Stepwise mutations in a nanobody against the Sun protein

The target is the Sun protein from Gammaproteobacteria; the sequence may be one domain of it: MKKQNNLRSLAAQAVEQVVEQGQSLSNVLPPLQQKVADKDKALLQELCFGVLRTLSQLEWLINKLMSRPMTGKQRTVHYLIMVGFYQLLYTRVPPMRRWLNR
The starting nanobody, with each chain numbered sequentially as shown: QVQLQESGGGLVQAGGSLRLSCAVSGSISSDLQMDWYRQAPGKQRELVASLGRDGGTNYADSVKGRFTITRDNAKNTVYLQMNSLKPEDTAVYYCHAIEVIDLGELDLHAYWGQGTQVTVSS

Computed backbone of the complex, before any changes:
Amino acid sequence: MKKQNNLRSLAAQAVEQVVEQGQSLSNVLPPLQQKVADKDKALLQELCFGVLRTLSQLEWLINKLMSRPMTGKQRTVHYLIMVGFYQLLYTRVPPMRRWLNR
Amino acid sequence: QVQLQESGGGLVQAGGSLRLSCAVSGSISSDLQMDWYRQAPGKQRELVASLGRDGGTNYADSVKGRFTITRDNAKNTVYLQMNSLKPEDTAVYYCHAIEVIDLGELDLHAYWGQGTQVTVSS
Repeated sequence: MKKQNNLRSLAAQAVEQVVEQGQSLSNVLPPLQQKVADKDKALLQELCFGVLRTLSQLEWLINKLMSRPMTGKQRTVHYLIMVGFYQLLYTRVPPMRRWLNR
Repeated sequence: QVQLQESGGGLVQAGGSLRLSCAVSGSISSDLQMDWYRQAPGKQRELVASLGRDGGTNYADSVKGRFTITRDNAKNTVYLQMNSLKPEDTAVYYCHAIEVIDLGELDLHAYWGQGTQVTVSS
């Protein structure tokens, strides 16, 4: 529980930095990987890469499912929700249909 | 390094049309995920249109049927055709790209253009 929440939070921070600040994942990720155990470094990388590869689809999904857009003060929460949707749709959570990748 | 340069903005009467261009330079690949965002004064930036690598498109409900995103690979340029413009469409329009880089280790980089102003008068 605590490990999974920390991992999602770090992934959200990485994704936010890449998207909002126009950085590369390779620049953003190593400092954040220092905050997790060695066994979780690859998982953090896979999570960040997966979210960013599907960023547009996840943004559209959030727009369709959320009644109100997040404000600037809440942009970190936006990316945390995005990571959560990615894990629900694209990882080992019970599968939904994958038409969103089409 | 990828650079995105928007153009085609300006002042237009309500009901008019504009075509925005986003010229892409410095990309190793033409297979970028390309999006248009807009930000009105005092508002949050919003996603307006997307063009996926597979050619699939998506649009915000507020612009469906009026805006069309297209790509010209020969010119390495993405367009946003904006028809039936309304005062509510007044904003700075930004081009956004995600580049996937495969150099032994996969990487991703996001890029923003500088923006182009669109002003729709009544």
Every structure and every binding outcome here is computed by a model, not measured in a laboratory.

Q: The first incumbent is the starting nanobody. Its Ala110, late in CDR3, packs against the target's Val18. What happens if the step is alanine 110 to arginine?

A: Computed binding goes down sharply, and the incumbent stays. The model finds no dependable placement for Arg110. A likely reason is that a long, charged side chain suits a spot beside valine poorly, where a small nonpolar one sat before.

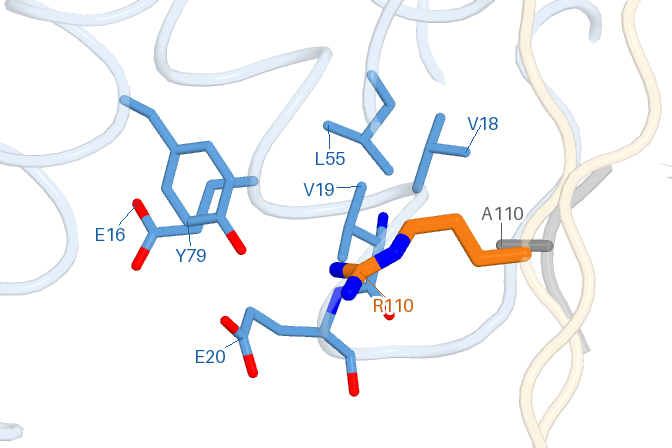
Alanine 110 to arginine, laid onto the earlier pose, with the old side chain gray, the new one orange and target residues, including Val18 and Val19, blue. Dashes in these pictures mark polar contacts in a single prediction; a bond that most other predictions lack is treated as absent in the text.

Q: Leu106, also in CDR3, packs on the target's Phe49. How does the design respond to leucine 106 to glutamine?

A: The mutation is predicted to be neutral, so the incumbent is kept. Gln106 still packs on Phe49, and the backbone of the binder's Ala110 gains a hydrogen bond with the backbone of the target's Gln23. Perhaps the aliphatic part of glutamine is enough to cover the ring.

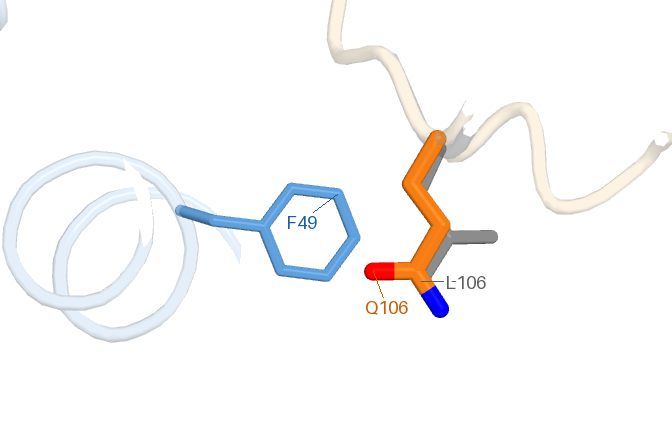
Leucine 106 to glutamine, drawn with the target's Phe49.

Q: Two CDR3 neighbors change together: histidine 109 to leucine and alanine 110 to methionine. His109 hydrogen-bonds to the backbone of the target's Gly22 and packs on Gln23 and Ser24; Ala110 lies against Val18. Does more greasy surface help?

A: The pair underperforms in silico by a wide margin, and the incumbent remains. Neither new side chain gets a reliable position. Leucine cannot replace histidine's side-chain hydrogen bond, and methionine is much bulkier than alanine. Either could be to blame, and this step cannot separate them.

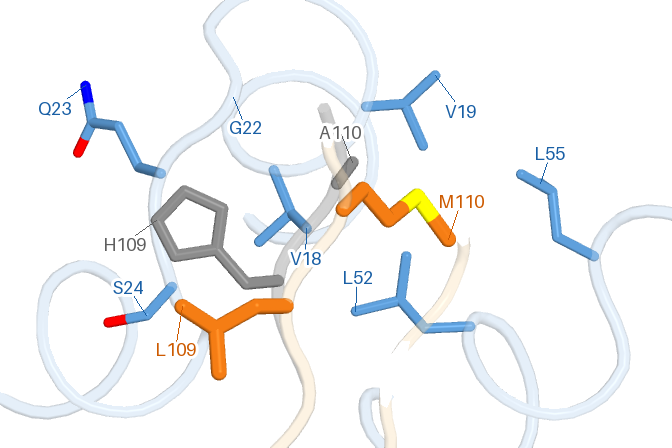
Histidine 109 to leucine and alanine 110 to methionine, with target residues including Val18, Gly22, Gln23 and Ser24.

Q: Asp107 in CDR3 hydrogen-bonds to the backbone of the target's Leu25 and Ser26 and to the Ser26 side chain, and packs on Ser26. Could an aromatic ring do the job, through aspartate 107 to tyrosine?

A: No: predicted binding is far weaker, and the incumbent holds. The modelled position of Tyr107 is not trustworthy. Tyrosine is larger and lacks the carboxylate, so the likely loss is the compact, polar group that served those hydrogen bonds.

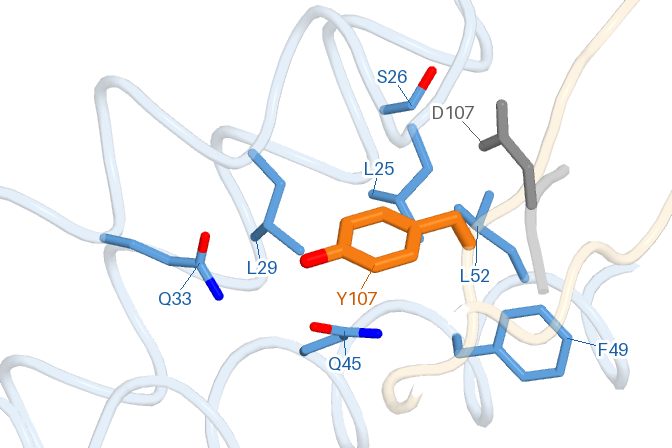
Aspartate 107 to tyrosine, laid onto the earlier pose, with target residues including Leu25, Ser26 and Phe49.

Q: Leu108 sits in CDR3 against the target's Phe49, Leu52 and Arg53, while its backbone pairs with the backbone of Leu25. What does trimming it do, with leucine 108 to valine?

A: This mutation is predicted to strengthen binding, and the valine version becomes the incumbent. Val108 keeps the backbone hydrogen bond and the packing on Phe49 and Leu52, but not on Arg53. Elsewhere, the binder's Val100 now packs on Phe49 and Arg53, and its Gln33 hydrogen-bonds to Ser56. A smaller nonpolar side chain may let the surrounding contacts settle better.

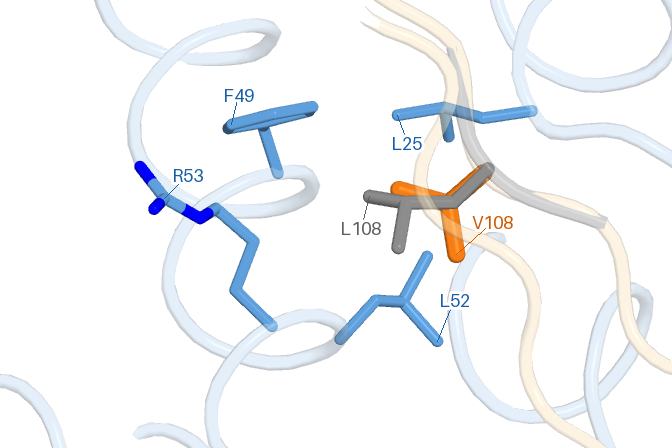
Leucine 108 to valine, with the target's Leu25, Phe49, Leu52 and Arg53.

Q: Next come aspartate 107 to proline and alanine 110 to lysine, together. Asp107 still makes its hydrogen bonds to Leu25 and Ser26, and Ala110 packs on Val18 and pairs through its backbone with Gln23. Can the loop absorb both?

A: Computed binding drops steeply, leaving the incumbent unchanged. Neither new residue is placed with confidence. Proline has no polar side chain to replace aspartate's, and lysine brings length and charge to the place beside Val18. Their separate shares are unknown.

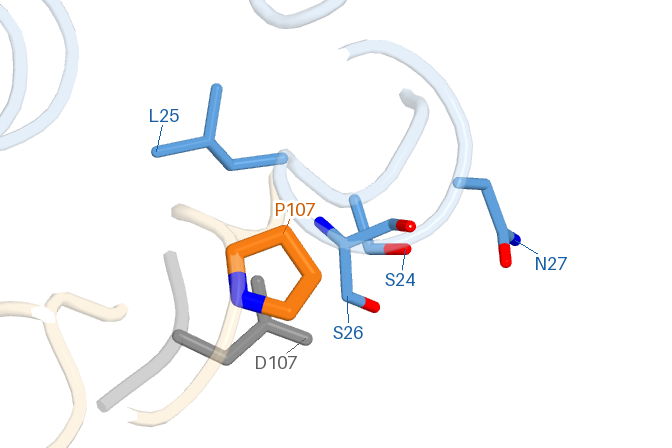
Aspartate 107 to proline and alanine 110 to lysine, laid onto the earlier pose, with the target's Ser24, Leu25, Ser26 and Asn27.

Q: Ser29 lies in CDR1 and has no steady contact with the target. Is anything at stake in serine 29 to threonine?

A: Yes, according to the model: the mutation is predicted to be beneficial, and it joins the incumbent. Yet Thr29 touches the target no more steadily than serine did, so the contacts do not explain the gain.

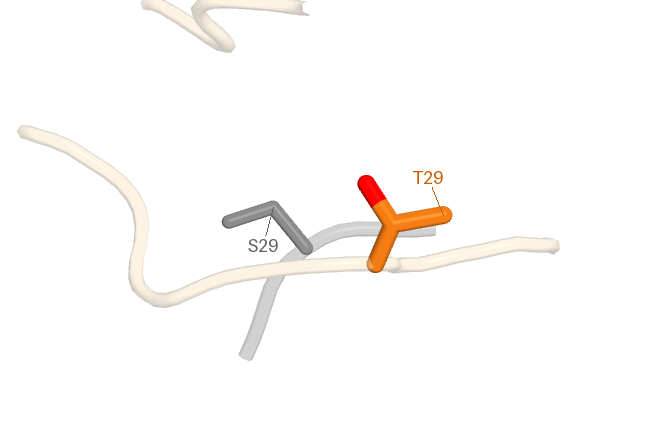
Serine 29 to threonine, with no target residue close enough to be drawn.

Q: Back to position 108, where valine now packs on the target's Phe49 and Leu52 and keeps its backbone bond to Leu25. What follows from valine 108 to glutamate?

A: Predicted binding is much weaker, and the incumbent stands. Glu108 has no dependable position in the model. The probable problem is a negative charge placed against the nonpolar side chains of Phe49 and Leu52.

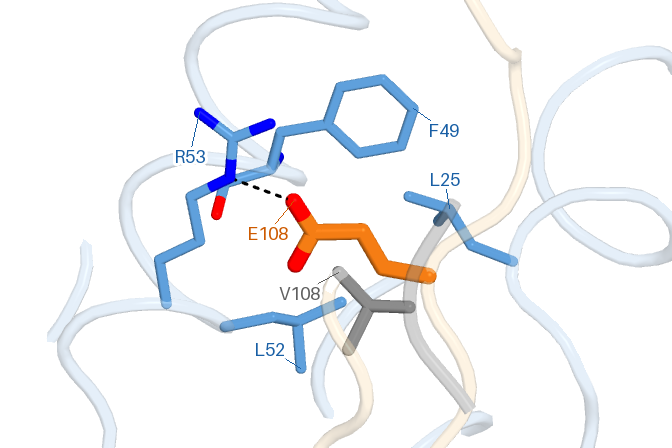
Valine 108 to glutamate, with the target's Leu25, Phe49, Leu52 and Arg53.

Q: Serine 50 to tryptophan, in CDR2, is paired with valine 100 to arginine, in CDR3. Ser50 hydrogen-bonds to the target's Ser56 and Trp60 and packs on Trp60; Val100 packs on Phe49 and Arg53. Do two larger residues grip harder?

A: The double mutant is predicted to be strongly deleterious, so the incumbent is retained. Both new side chains lack a credible placement. Tryptophan is far bulkier than serine, and Arg100 would bring positive charge near the target's own Arg53. Either is a plausible cause, but neither is isolated.

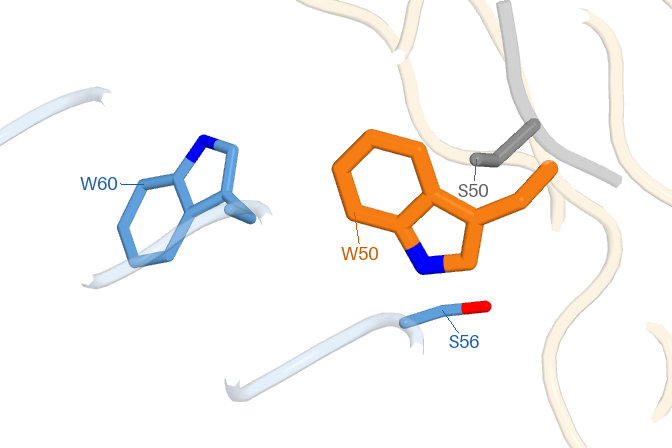
Serine 50 to tryptophan, made alongside valine 100 to arginine, with the target's Ser56 and Trp60.

Q: Leu106 still packs on the target's Phe49. Would ring against ring be better, with leucine 106 to tyrosine?

A: It makes no real difference in silico, and the incumbent continues. Tyr106 also packs on Phe49, so the central contact survives the swap, which may be why the prediction hardly moves.

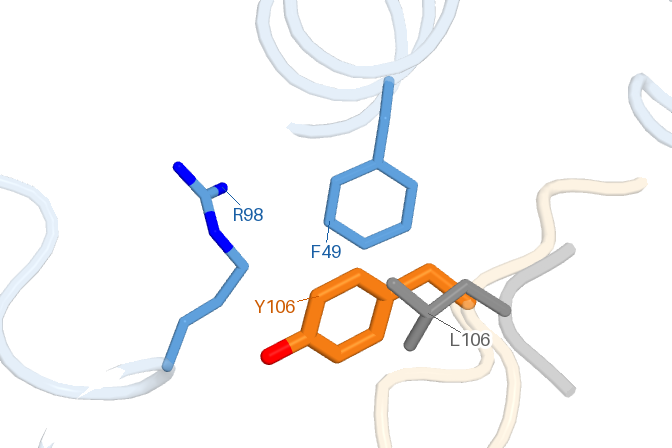
Leucine 106 to tyrosine, with the target's Phe49 and Arg98.

Q: Now position 50 changes alone, serine 50 to arginine. The serine hydrogen-bonds to the target's Ser56 and Trp60 and packs on Trp60. Is there room for something long and charged?

A: Apparently not: computed binding goes down by a large amount, and the incumbent stays. The model cannot settle Arg50 convincingly. Size, charge or both may be at fault at a site where a small polar residue fits.

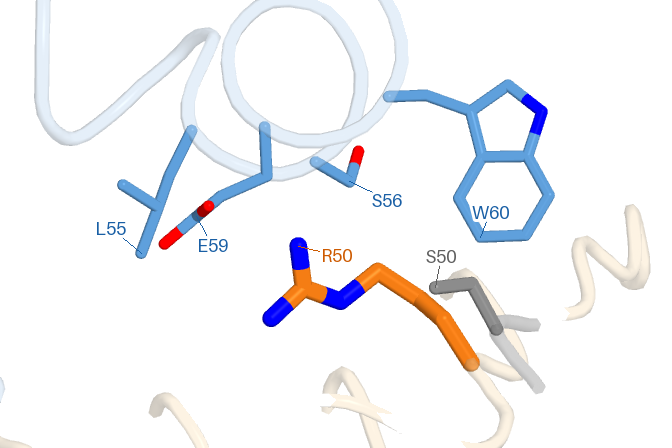
Serine 50 to arginine, with the target's Leu55, Ser56, Glu59 and Trp60.

Q: Two CDR2 mutations arrive together: glycine 52 to glutamine and asparagine 58 to leucine. Gly52 has no steady target contact, while Asn58 packs on the target's Trp60. What does the pair do?

A: It outperforms the incumbent in silico and replaces it. Gln52 hydrogen-bonds to Ser56 and Gln57, and Leu58 packs on Gln57 and Trp60. The binder's Tyr37 now packs on Glu59, its Gln44 hydrogen-bonds to Arg75, and the backbone of its Tyr59 hydrogen-bonds to Trp60. In exchange, Ser50 loses its contacts with Trp60, and Gln33 loses its packing on Ser56. The added polar and nonpolar contacts probably help, but the credit belongs to the pair.

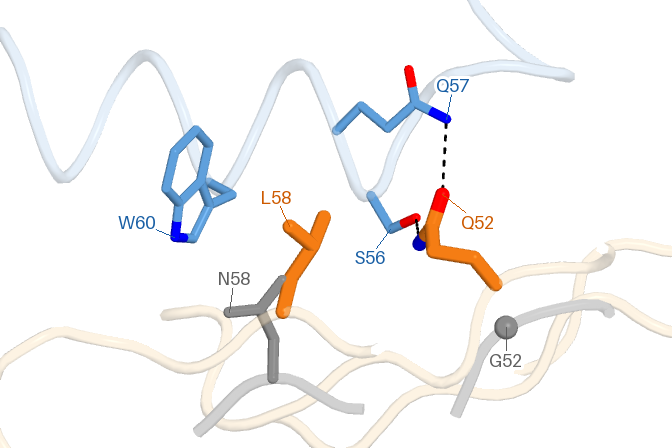
Glycine 52 to glutamine and asparagine 58 to leucine, with the target's Ser56, Gln57 and Trp60.

Q: In CDR3, Ile98 packs on the target's Leu55 and Val100 on Phe49. What comes of isoleucine 98 to leucine with valine 100 to isoleucine?

A: Predicted binding is essentially level, so the incumbent is unchanged. Leu98 keeps Leu55, and Ile100 covers Phe49 and adds Arg53. The backbone of the binder's Leu47 also gains a hydrogen bond to Asn63. These are swaps among similar nonpolar side chains, which may explain the small effect.

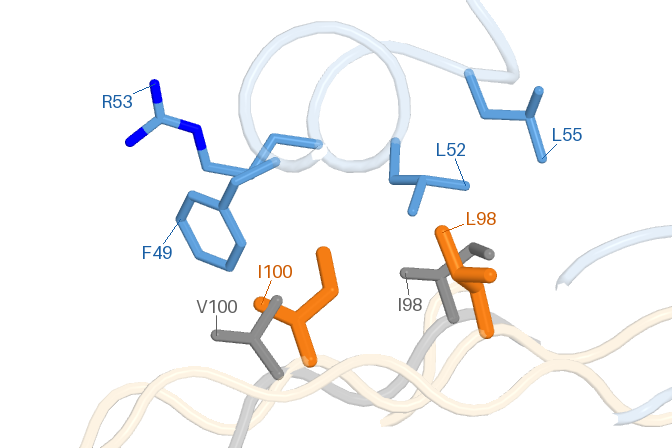
Isoleucine 98 to leucine and valine 100 to isoleucine, with the target's Phe49, Leu52, Arg53 and Leu55.

Q: Glycine 56 to serine, in CDR2, is combined with leucine 106 to glutamine. Gly56 has no steady target contact; Leu106 packs on Phe49. Does the newer incumbent respond?

A: Hardly: the pair is predicted to be neutral and is not carried forward. Ser56 of the binder finds no steady contact, and Gln106 still packs on Phe49. Val100 gains packing on the target's Arg53, but the binder's own Arg53 now sits near that same like-charged residue.

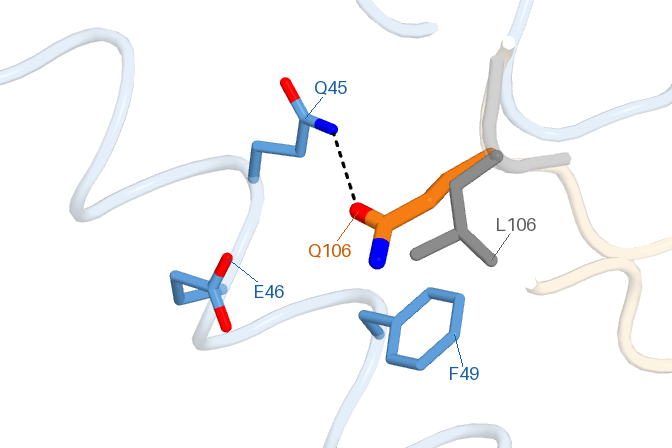
Leucine 106 to glutamine, made alongside glycine 56 to serine, with the target's Gln45, Glu46 and Phe49.

Q: Tyrosine 59 to phenylalanine, in CDR2, comes with valine 108 to proline, in CDR3. Tyr59 uses its backbone to hydrogen-bond to the target's Trp60; Val108 pairs with the backbone of Leu25 and packs on Leu25, Phe49 and Leu52. Can both contacts survive?

A: They do in the model, yet computed binding falls a long way, and the incumbent remains. Nearby, Ile98 moves its packing from Leu55 to Leu52, and Leu106 loses Phe49, while Asp107 and His109 gain hydrogen bonds to Ser24 and to the backbone of Gly22. These shifts do not clearly account for so large a loss, and the two mutations cannot be told apart.

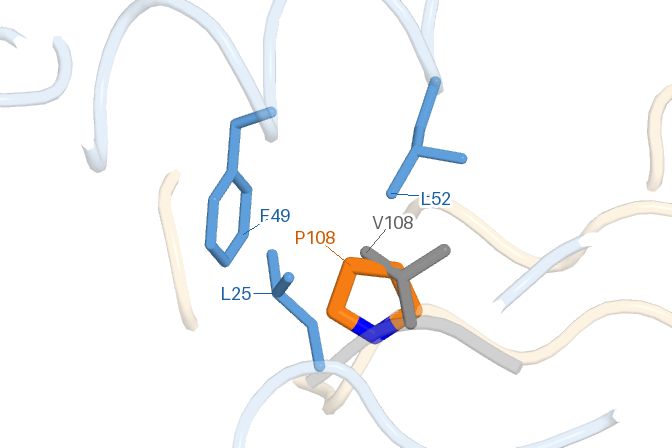
Valine 108 to proline, made alongside tyrosine 59 to phenylalanine, with the target's Leu25, Phe49 and Leu52.

Q: Leu58 packs on the target's Gln57 and Trp60. With Gln52 left in place, what does leucine 58 to asparagine do?

A: It is predicted to weaken binding, plainly though not drastically, and the incumbent keeps its leucine. Asn58 packs on Trp60 but no longer on Gln57. Tyr37 loses Glu59, Gln44 loses Arg75 and Gln52 loses Gln57, although Asp35 and Ser50 gain hydrogen bonds to Ser56 and Trp60. Leucine's larger nonpolar surface probably suits this spot better, at least beside Gln52.

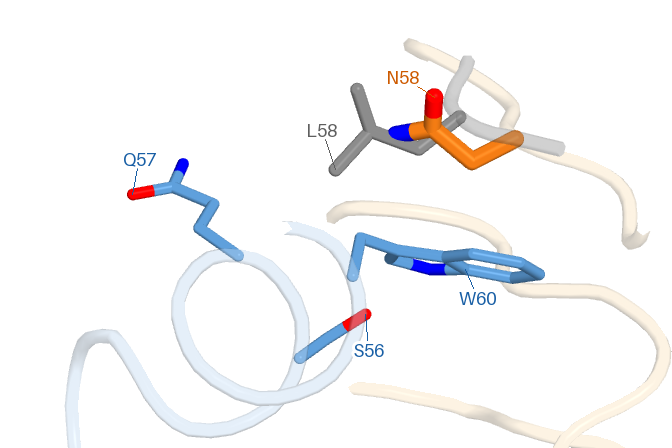
Leucine 58 to asparagine, with the target's Ser56, Gln57 and Trp60.

Q: Val100 packs on the target's Phe49. What does valine 100 to isoleucine do by itself?

A: Predicted binding barely changes, and the incumbent stays as it is. Ile100 packs on Phe49 and also reaches Arg53, but this extra nonpolar contact brings no clear computed benefit.

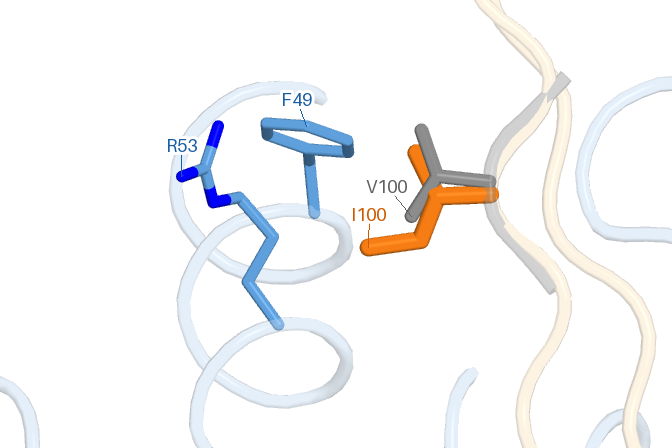
Valine 100 to isoleucine, with the target's Phe49 and Arg53.

The overall best is therefore the incumbent carrying threonine 29, glutamine 52, leucine 58 and valine 108, and its predicted binding is far stronger than that of the starting design: QVQLQESGGGLVQAGGSLRLSCAVSGSITSDLQMDWYRQAPGKQRELVASLQRDGGTLYADSVKGRFTITRDNAKNTVYLQMNSLKPEDTAVYYCHAIEVIDLGELDVHAYWGQGTQVTVSS

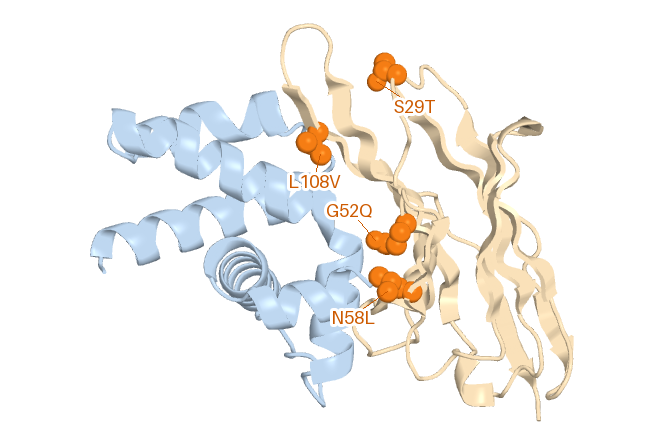
The whole final complex, with the target pale blue, the binder pale orange and the side chains that differ from the start shown as orange spheres.

What does this target want from a binder? The predictions favor a CDR3 that places a modest nonpolar side chain at 108, against Phe49 and Leu52: valine outdoes leucine, while glutamate fails badly. Beside it, aspartate 107 suits Leu25 and Ser26, and tyrosine is a poor substitute. Position 110 favors small alanine near Val18; arginine is heavily penalized, and methionine and lysine appear only in losing pairs. Position 106 is tolerant, since leucine, glutamine and tyrosine score alike, and position 100 accepts valine or isoleucine over Phe49.

In CDR2, the predictions favor a small polar serine at 50, near Ser56 and Trp60, and warn against arginine there. Leucine at 58 is favored over asparagine for covering Gln57 and Trp60 when glutamine is at 52; glutamine's own share is untested. Threonine at 29 is favored for reasons the contacts do not show. Arg45, which forms a salt bridge with the target's Glu20, was never varied, so its importance remains open. Above all, avoid forcing bulk or charge into the snug sites at 50 and 110, or charge into the nonpolar site at 108.